# Side-chain changes in a minibinder against a DUF4166 protein

The target is a DUF4166 domain-containing protein from Rhodobacterales.

Target sequence: MSDAFGQIIADKGLNVPAVVSRFHSASSGRYHGRARVEGGNFAARFLTRLAGFPAPGEEVEFQITTQPQGSGQLWSRQFGRSSTTSHLSYDRVRGCAVERFGPLQIQLGVRMQGAVLAVDVLRVSLLGVPLPKWLTPKSASREFETPSGAFGFDISATLPAIGLLIRYQGVFEVPPAR

Starting binder sequence: MEEEVTRDELREFLRILAKSLEKHGKRFKGSEEDFIDKFMEYAEEYKITSGKMLLALILAFLIYFVER

Computed backbone of the complex, before any changes:
């Protein structure tokens, strides 16, 4: 079964690059690559440390593991020695993905921008209570196919009063289906 | 695999966060010091040490203590 983004891609008839489709069509997987993490000021780095992200620095080994859980998938991201987990599911009624990150619920929209899959933060809630706009991160997240056919990503989030929280970008291989 | 956050680290972070919010035009219902002291008291009383739970507590306290 496709993950939440794969289900949105199918329901909206989005024409995505082959590697992006292949990644989101899998129900589970383990993928290896490399990523670089950029961070913001001291406050931003402290907040992202609490969330399980590494300090900004040199390119590190990166791994994604996905596993079915309930109606969605458990996602584990590992950056070198740091790791974080979340749960991703599809809200078919709203036509969006829902990511549970600890006590936070993030509604994500998915659309095409040229050959790039863009992911927008639609709403963030804390234990069911929507955050005010000044506390709601803005995302400039993109997924794409690299010239070599690998899965590329450039994920970022900002907060109005703090600025850049984190940006991580990298690639990983998605083996063809056999 | 998060390092434990010390009392001094957390207090310093809260002070910096409060100043950043003030520079962005936000005001606390009481003083910044009151916000920090009450946060630290709550976190210590309920032994909140998990990174994601501290993040949640920070957000909840900001929603409660920061004026519109």
């Amino acid at each position: 079964m496709s993950d939440a983004f794969g289900q949105i891609i199918a329901d909206k008839g989005l024409n995505v690059p082959a590697v992006v489709s292949r990644f989101h069509s899998a129900s589970s997987g383990r993928y290896h690559g490399r990523a670089r993490v950029e961070g913001g000021n001291f406050a931003a780095r402290f907040l992202t440390r609490l969330a399980g992200f590494p300090a900004p620095g040199e390119e590190v080994e990166f791994q994604i593991t996905t596993q079915p859980q309930g109606s969605g998938q458990l996602w584990s991201r590992q950056f070198g020695r740091s790791s974080t987990t979340s749960h991703l599911s599809y809200d078919r009624v709203r036509g969006c993905a829902v990511e549970r990150f600890g006590p936070l619920q993030i509604q994500l929209g998915v659309r095409m921008q040229g050959a790039v899959l863009a992911v927008d933060v639609l709403r963030v809630s804390l234990l069911g209570v929507p955050l005010p706009k000044w506390l709601t991160p803005k995302s400039a997240s993109r997924e794409f196919e690299t010239p070599s056919g690998a899965f590329g990503f450039d994920i970022s989030a900002t907060l109005p009063a703090i600025g850049l929280l984190i940006r991580y970008q990298g690639v990983f291989e998605v083996p063809p289906a056999r | 695999m998060e390092e434990e956050v010390t009392r001094d680290e957390l207090r310093e972070f809260l002070r910096i966060l409060a100043k950043s919010l003030e520079k962005h035009g936000k005001r606390f219902k009481g003083s910044e010091e009151d916000f920090i002291d009450k946060f630290m008291e709550y976190a210590e009383e309920y032994k909140i040490t998990s990174g994601k739970m501290l993040l949640a507590l920070i957000l909840a306290f900001l929603i409660y203590f920061v004026e519109r």

All structures and outcomes here are computed rather than measured, and real binding may differ.

## Helix 3 and the loops

With E3W/G51F installed, the binder is predicted to be far inferior to the starting design. Originally, the binder's Glu3, in the N-terminal loop, forms a salt bridge with target Arg49, and Gly51 in helix 3 grazes target Leu50. The variant cannot be placed reliably on the target, so its contacts are unknown. Lost charge pairing or crowding at position 51 could be responsible. The starting design remains the running best.

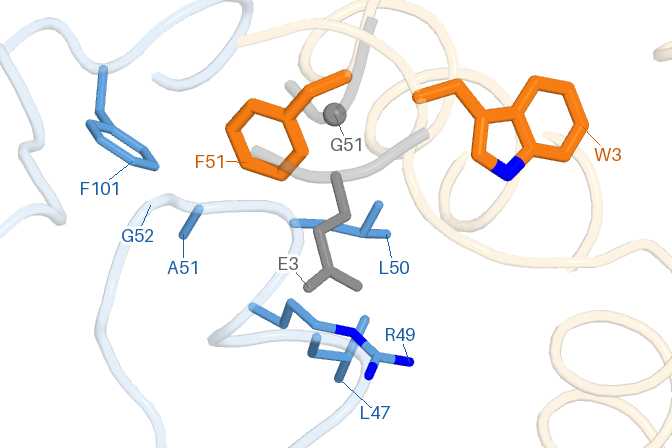
G51F and E3W near target Leu47, Arg49, Leu50 and Phe101, with old side chains in gray, new ones in orange and target residues in blue. Here and below, any dashes link polar atoms that lie close in one sampled model; a bond that most other predictions lack is treated as absent in the text.

The A60V variant's predicted engagement with the target remains steady. Alanine and valine at this helix 3 position both just brush target Leu126, while binder Leu59 loses its contact with target Leu104. The added methyl groups seem to find little to grip, and Ala60 stays.

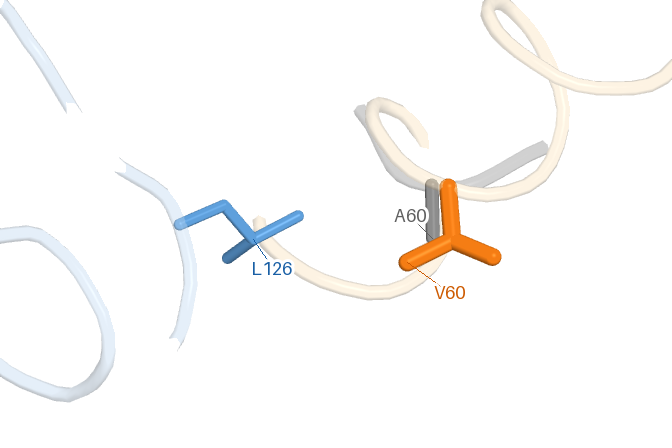
A60V beside target Leu126.

For the binder carrying A56V/V66F, the modelled association is strongly disfavored relative to the running best. Position 56 in helix 3 still rests on target Pro103, and position 66 in the C-terminal loop on target Trp134. Binder Phe13 gains target Phe42, but binder Lys52 and Ile63 lose target Phe101 and Pro132, respectively. Extra bulk may unseat helix 3, though neither change can be singled out. Both are dropped.

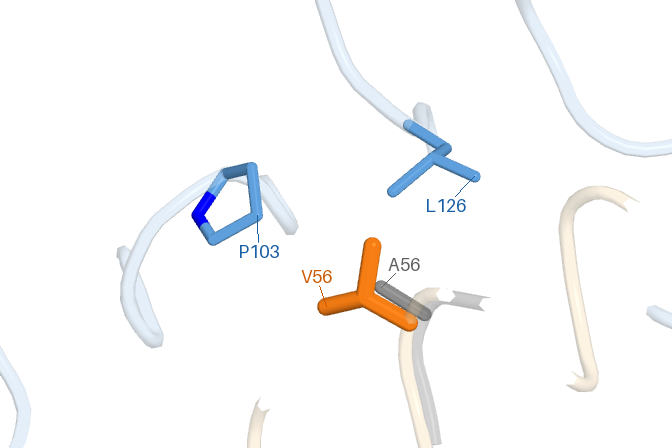
A56V with target Pro103 and Leu126.

Under K26F/G51E, the interface is expected to become much weaker. The binder's loop residue 26 lies against target Trp134 as either lysine or phenylalanine, and Glu51 presses on target Leu50, which glycine only grazed. A carboxylate beside a leucine may be costly, as may a rigid ring replacing a flexible chain. Their effects cannot be separated, and neither is kept.

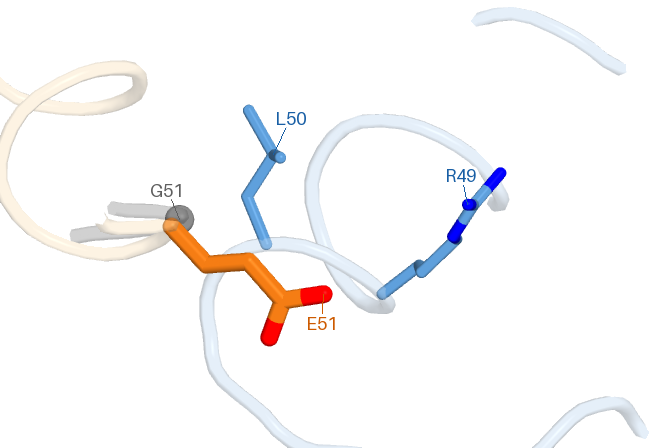
G51E near target Arg49 and Leu50.

With V66K installed, the binder is predicted to be far inferior. Lysine still reaches target Trp134, so the contacts alone do not explain the drop. A compact, nonpolar valine may cover the indole ring better than a long, charged chain does, which would also fit the poor result of the design containing V66F. Val66 stays.

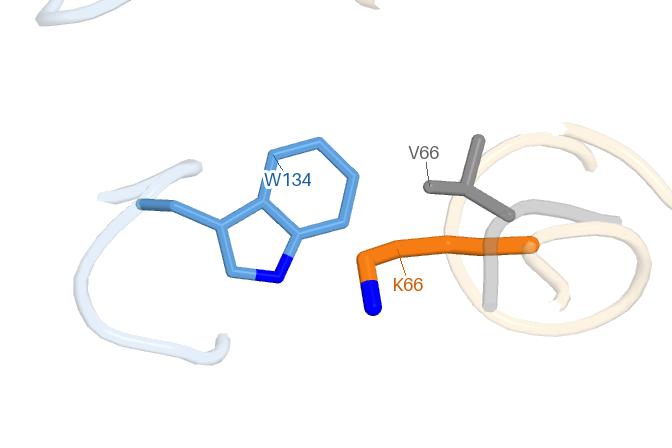
V66K against target Trp134.

The A60G variant's engagement likely remains steady in the model. Glycine, like alanine and valine, sits at the fringe of target Leu126. All three fare alike, suggesting that this side chain contributes little. The running best is unchanged.

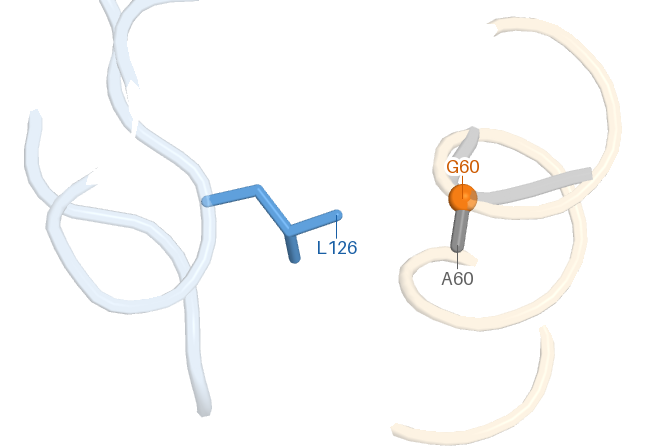
A60G beside target Leu126.

## The binder's helices and the target's hydrophobic surface

For the binder carrying F13M, the predicted association is on par with the running best. In helix 1, the binder's Phe13 spans target Ala43, Phe46 and Leu47, whereas methionine keeps only Phe46. Binder Val5 also loses Phe46, but binder Leu17 picks up Leu47, and Ile58 picks up both Phe46 and Leu47. These nonpolar neighbors appear to compensate for the missing ring. Phe13 is retained.

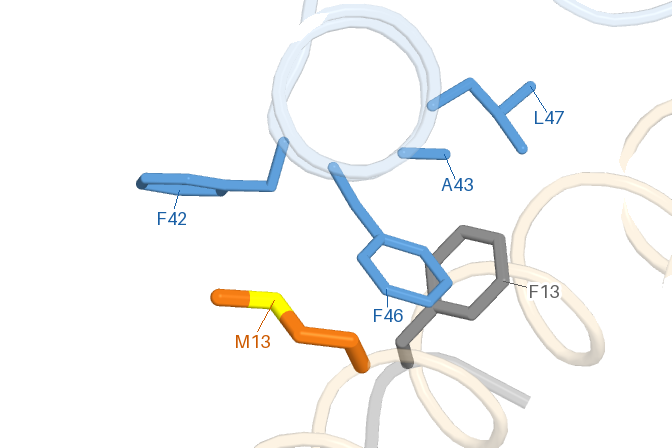
F13M with target Phe42, Ala43, Phe46 and Leu47.

Under I58V/I63M, the interface is predicted to become stronger. Both positions lie in helix 3. The binder's Ile58 skims target Leu47 and Leu50, while the shorter valine skims only Leu47. Ile63 contacts target Pro132, and methionine extends to Leu131 as well. Trimming position 58 may let the helix settle, or the flexible methionine may suit the target's loop; this design cannot tell which. Both changes enter the running best.

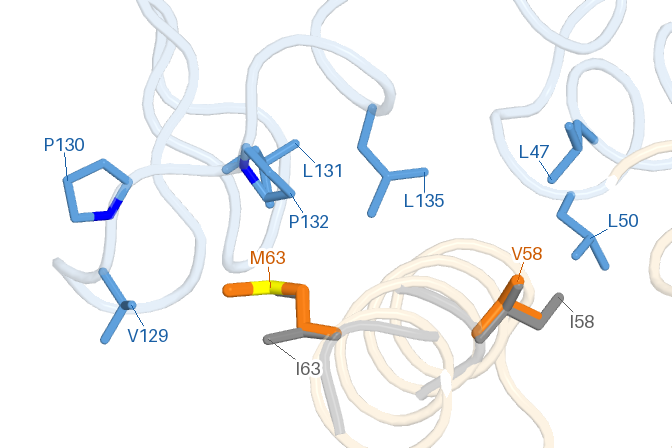
I63M and I58V with target Leu47, Leu50, Leu131, Pro132 and Leu135.

With E9D/L59F installed, the binder is expected to be far inferior to the new running best. In helix 1, shortening Glu9 to aspartate breaks its salt bridge with target Arg49 and leaves a faint contact with target Phe46. In helix 3, Phe59 keeps leucine's partners, target Leu104 and Leu135, and adds Leu131.

Nearby, binder Leu55 gains target Leu47 and Ala51, and binder His24 trades packing on target Pro160 for a hydrogen bond to the Ala161 backbone. The added contacts do not rescue the design. An unpaired charge or an oversized ring could be at fault, and both changes are discarded.

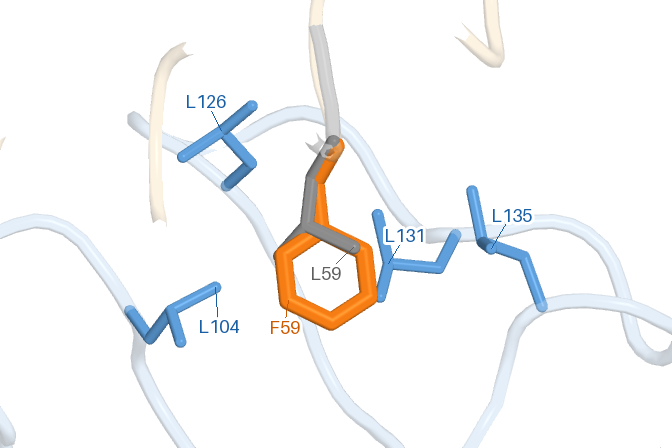
L59F among target Leu104, Leu126, Leu131 and Leu135.

The E9S variant's predicted engagement intensifies. Serine also gives up the salt bridge to target Arg49, but it nestles against target Phe46. Binder Val5, Glu12 and Ile16 gain target Leu50, Phe42 and Ala43, respectively, while binder His24 eases away from target Pro160 and Ala161.

A small, neutral residue may let helix 1 lie closer to the target's nonpolar helical face. Losing the salt bridge is therefore unlikely, by itself, to explain the E9D/L59F result. E9S joins I58V/I63M in the running best.

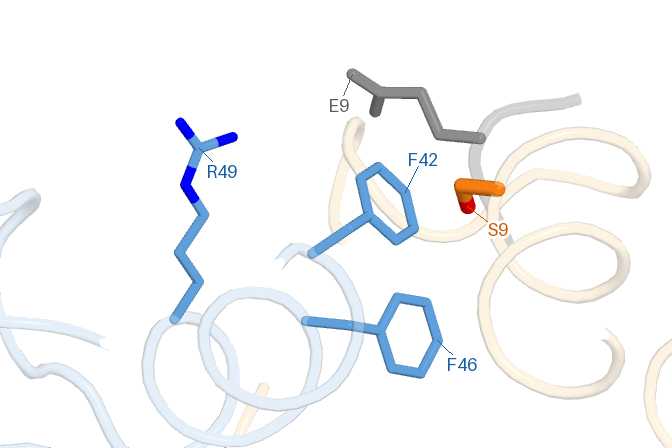
E9S with target Phe42, Phe46 and Arg49.

## Around the rim of the interface

For the binder carrying H24M, the modelled association is disfavored relative to the running best. At the end of helix 1, His24 now only brushes target Pro160, whereas methionine sits against both Pro160 and Ala161. Binder Leu21 also gains Ala161, and binder Glu3 pairs with target Arg49 again.

However, binder Val5, Ser9 and Ile16 lose target Leu50, Phe46 and Ala43, respectively, all contacts that arrived with E9S. Tightening one end of helix 1 may lift the other. His24 stays.

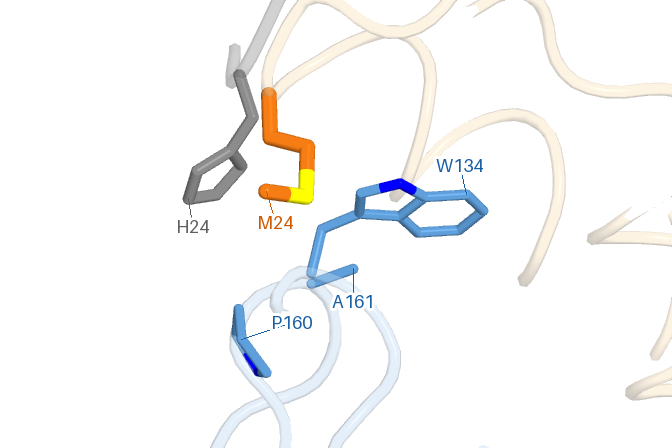
H24M near target Trp134, Pro160 and Ala161.

Under M1N/K52R, the interface is expected to become weaker. Binder residue 1 makes no lasting target contact in either form. Lys52 in helix 3 hydrogen-bonds to target Thr85 through both that residue's backbone and its side chain. Arginine loses these bonds, although it keeps the backbone-to-backbone bond with target Leu50 and the contact with Phe101, and adds Gly102.

Binder His24 regains target Pro160 and Ala161, while binder Val5, Ser9 and Glu12 lose Leu50, Phe46 and Phe42. The broad guanidinium group may fit poorly where lysine's amine sat, but M1N is not ruled out. Neither change is kept.

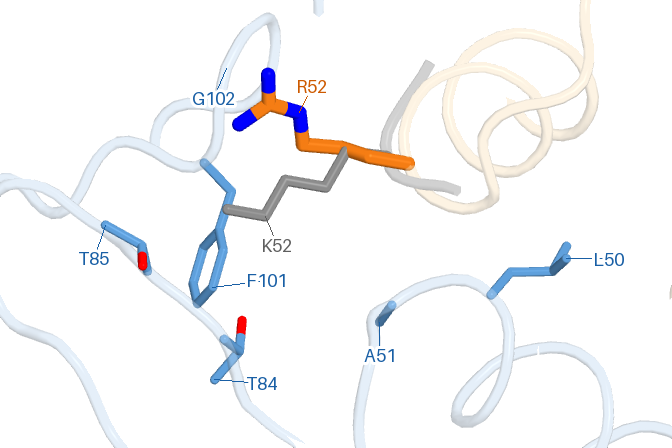
K52R with target Leu50, Thr85, Phe101 and Gly102.

With L17V installed, the binder is predicted to be equivalent. Either side chain reaches from helix 1 to target Ile162, so a smaller nonpolar residue seems sufficient. Leu17 remains.

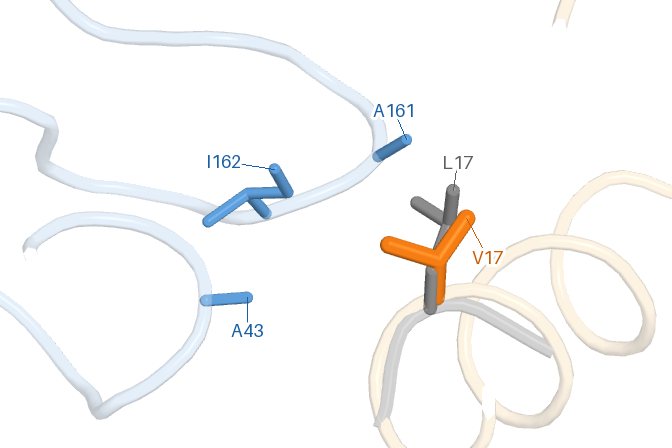
L17V near target Ala43, Ala161 and Ile162.

The K26Y variant's predicted engagement fades sharply. Tyrosine keeps lysine's contact with target Trp134 and adds Ala161, which binder His24 also gains. As with H24M, binder Val5, Ser9 and Ile16 lose target Leu50, Phe46 and Ala43. A ring in this loop may tilt helix 1 off its seat, and the poor showing of K26F/G51E is consistent with aromatics being unsuitable here. Lys26 stays.

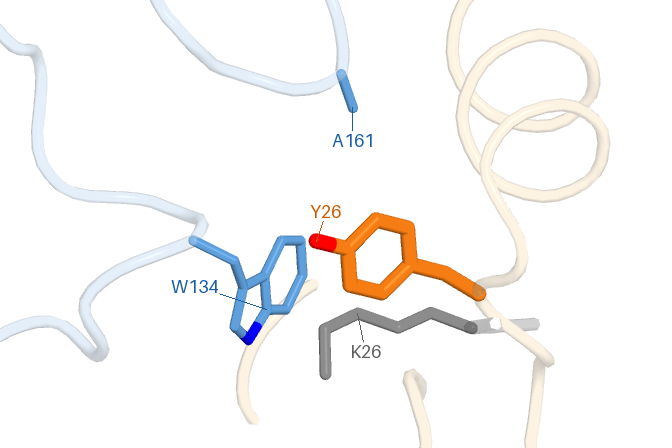
K26Y with target Trp134 and Ala161.

For the binder carrying E2L, the computed association is disfavored. Glu2, in the N-terminal loop, lies against target Leu50, yet the more hydrophobic leucine finds no stable partner. Binder His24 gains target Ala161, while binder Val5, Ser9 and Glu12 again lose Leu50, Phe46 and Phe42. Glutamate may help position the N-terminus, though the contacts do not show how. Glu2 is retained.

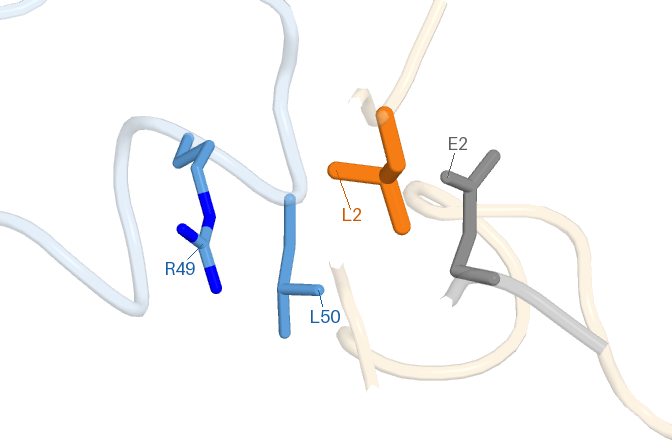
E2L near target Arg49 and Leu50, with the old binder laid onto the new pose.

Under M63I, the interface is predicted to become neither stronger nor weaker. In the running best, Met63 now contacts only target Pro132, and the restored isoleucine does the same. This points to I58V as the likelier source of the earlier paired gain, although E9S has since altered the background. Met63 stays.

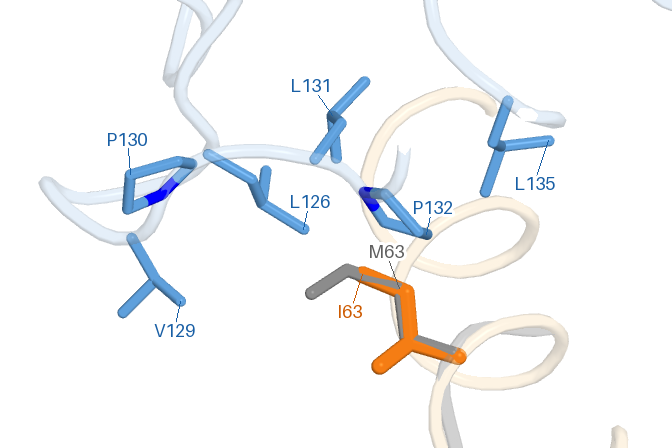
M63I with target Leu131, Pro132 and Leu135.

## What the target wants from a binder

The best design overall carries E9S/I58V/I63M. It is predicted to bind better than the starting design, and its interface is modelled with confidence.

Final binder sequence: MEEEVTRDSLREFLRILAKSLEKHGKRFKGSEEDFIDKFMEYAEEYKITSGKMLLALVLAFLMYFVER

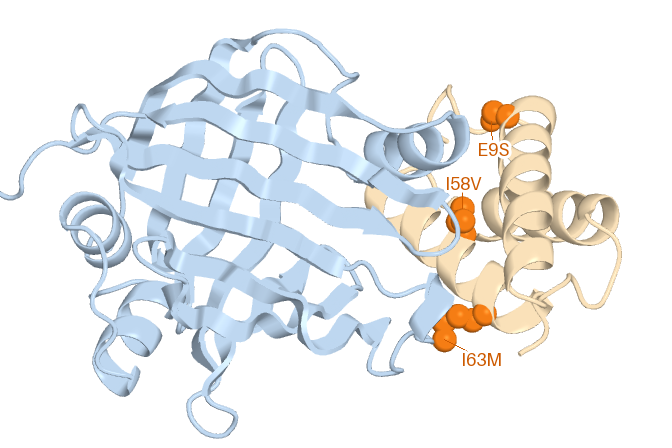
The whole final complex, with the target in pale blue, the binder in pale orange and the side chains that differ from the start as orange spheres.

The predictions favor a largely nonpolar face built from two helices. On the binder's helix 1 side, Val5, Leu10, Phe13 and Ile16 cover target Phe42, Ala43, Phe46 and Leu47. Small, neutral Ser9 is preferred to a glutamate paired with target Arg49. Binder Leu17 meets target Ile162, and Ser20 hydrogen-bonds to the target's Ala161 backbone.

In helix 3, the predictions favor keeping Lys52 for its hydrogen bonds to target Thr85. Binder Leu54 and Leu55 meet target Leu50, Met53 and Ala56 meet Pro103, and Leu59 and Leu62 meet Leu135. Valine appears to suit binder position 58. Target Trp134 is flanked by binder Leu21, Lys26 and Val66.

The model tolerates methionine at binder position 13, valine at 17, glycine or valine at 60, and isoleucine at 63. It disfavors tyrosine at 26, lysine at 66, methionine at 24 and leucine at 2. Larger residues at 51, 56 and 59 are suspect, but appear only in paired changes. Above all, the predictions favor keeping the binder's N-terminal segment seated on target Phe46 and Leu50 over adding contacts near target Ala161.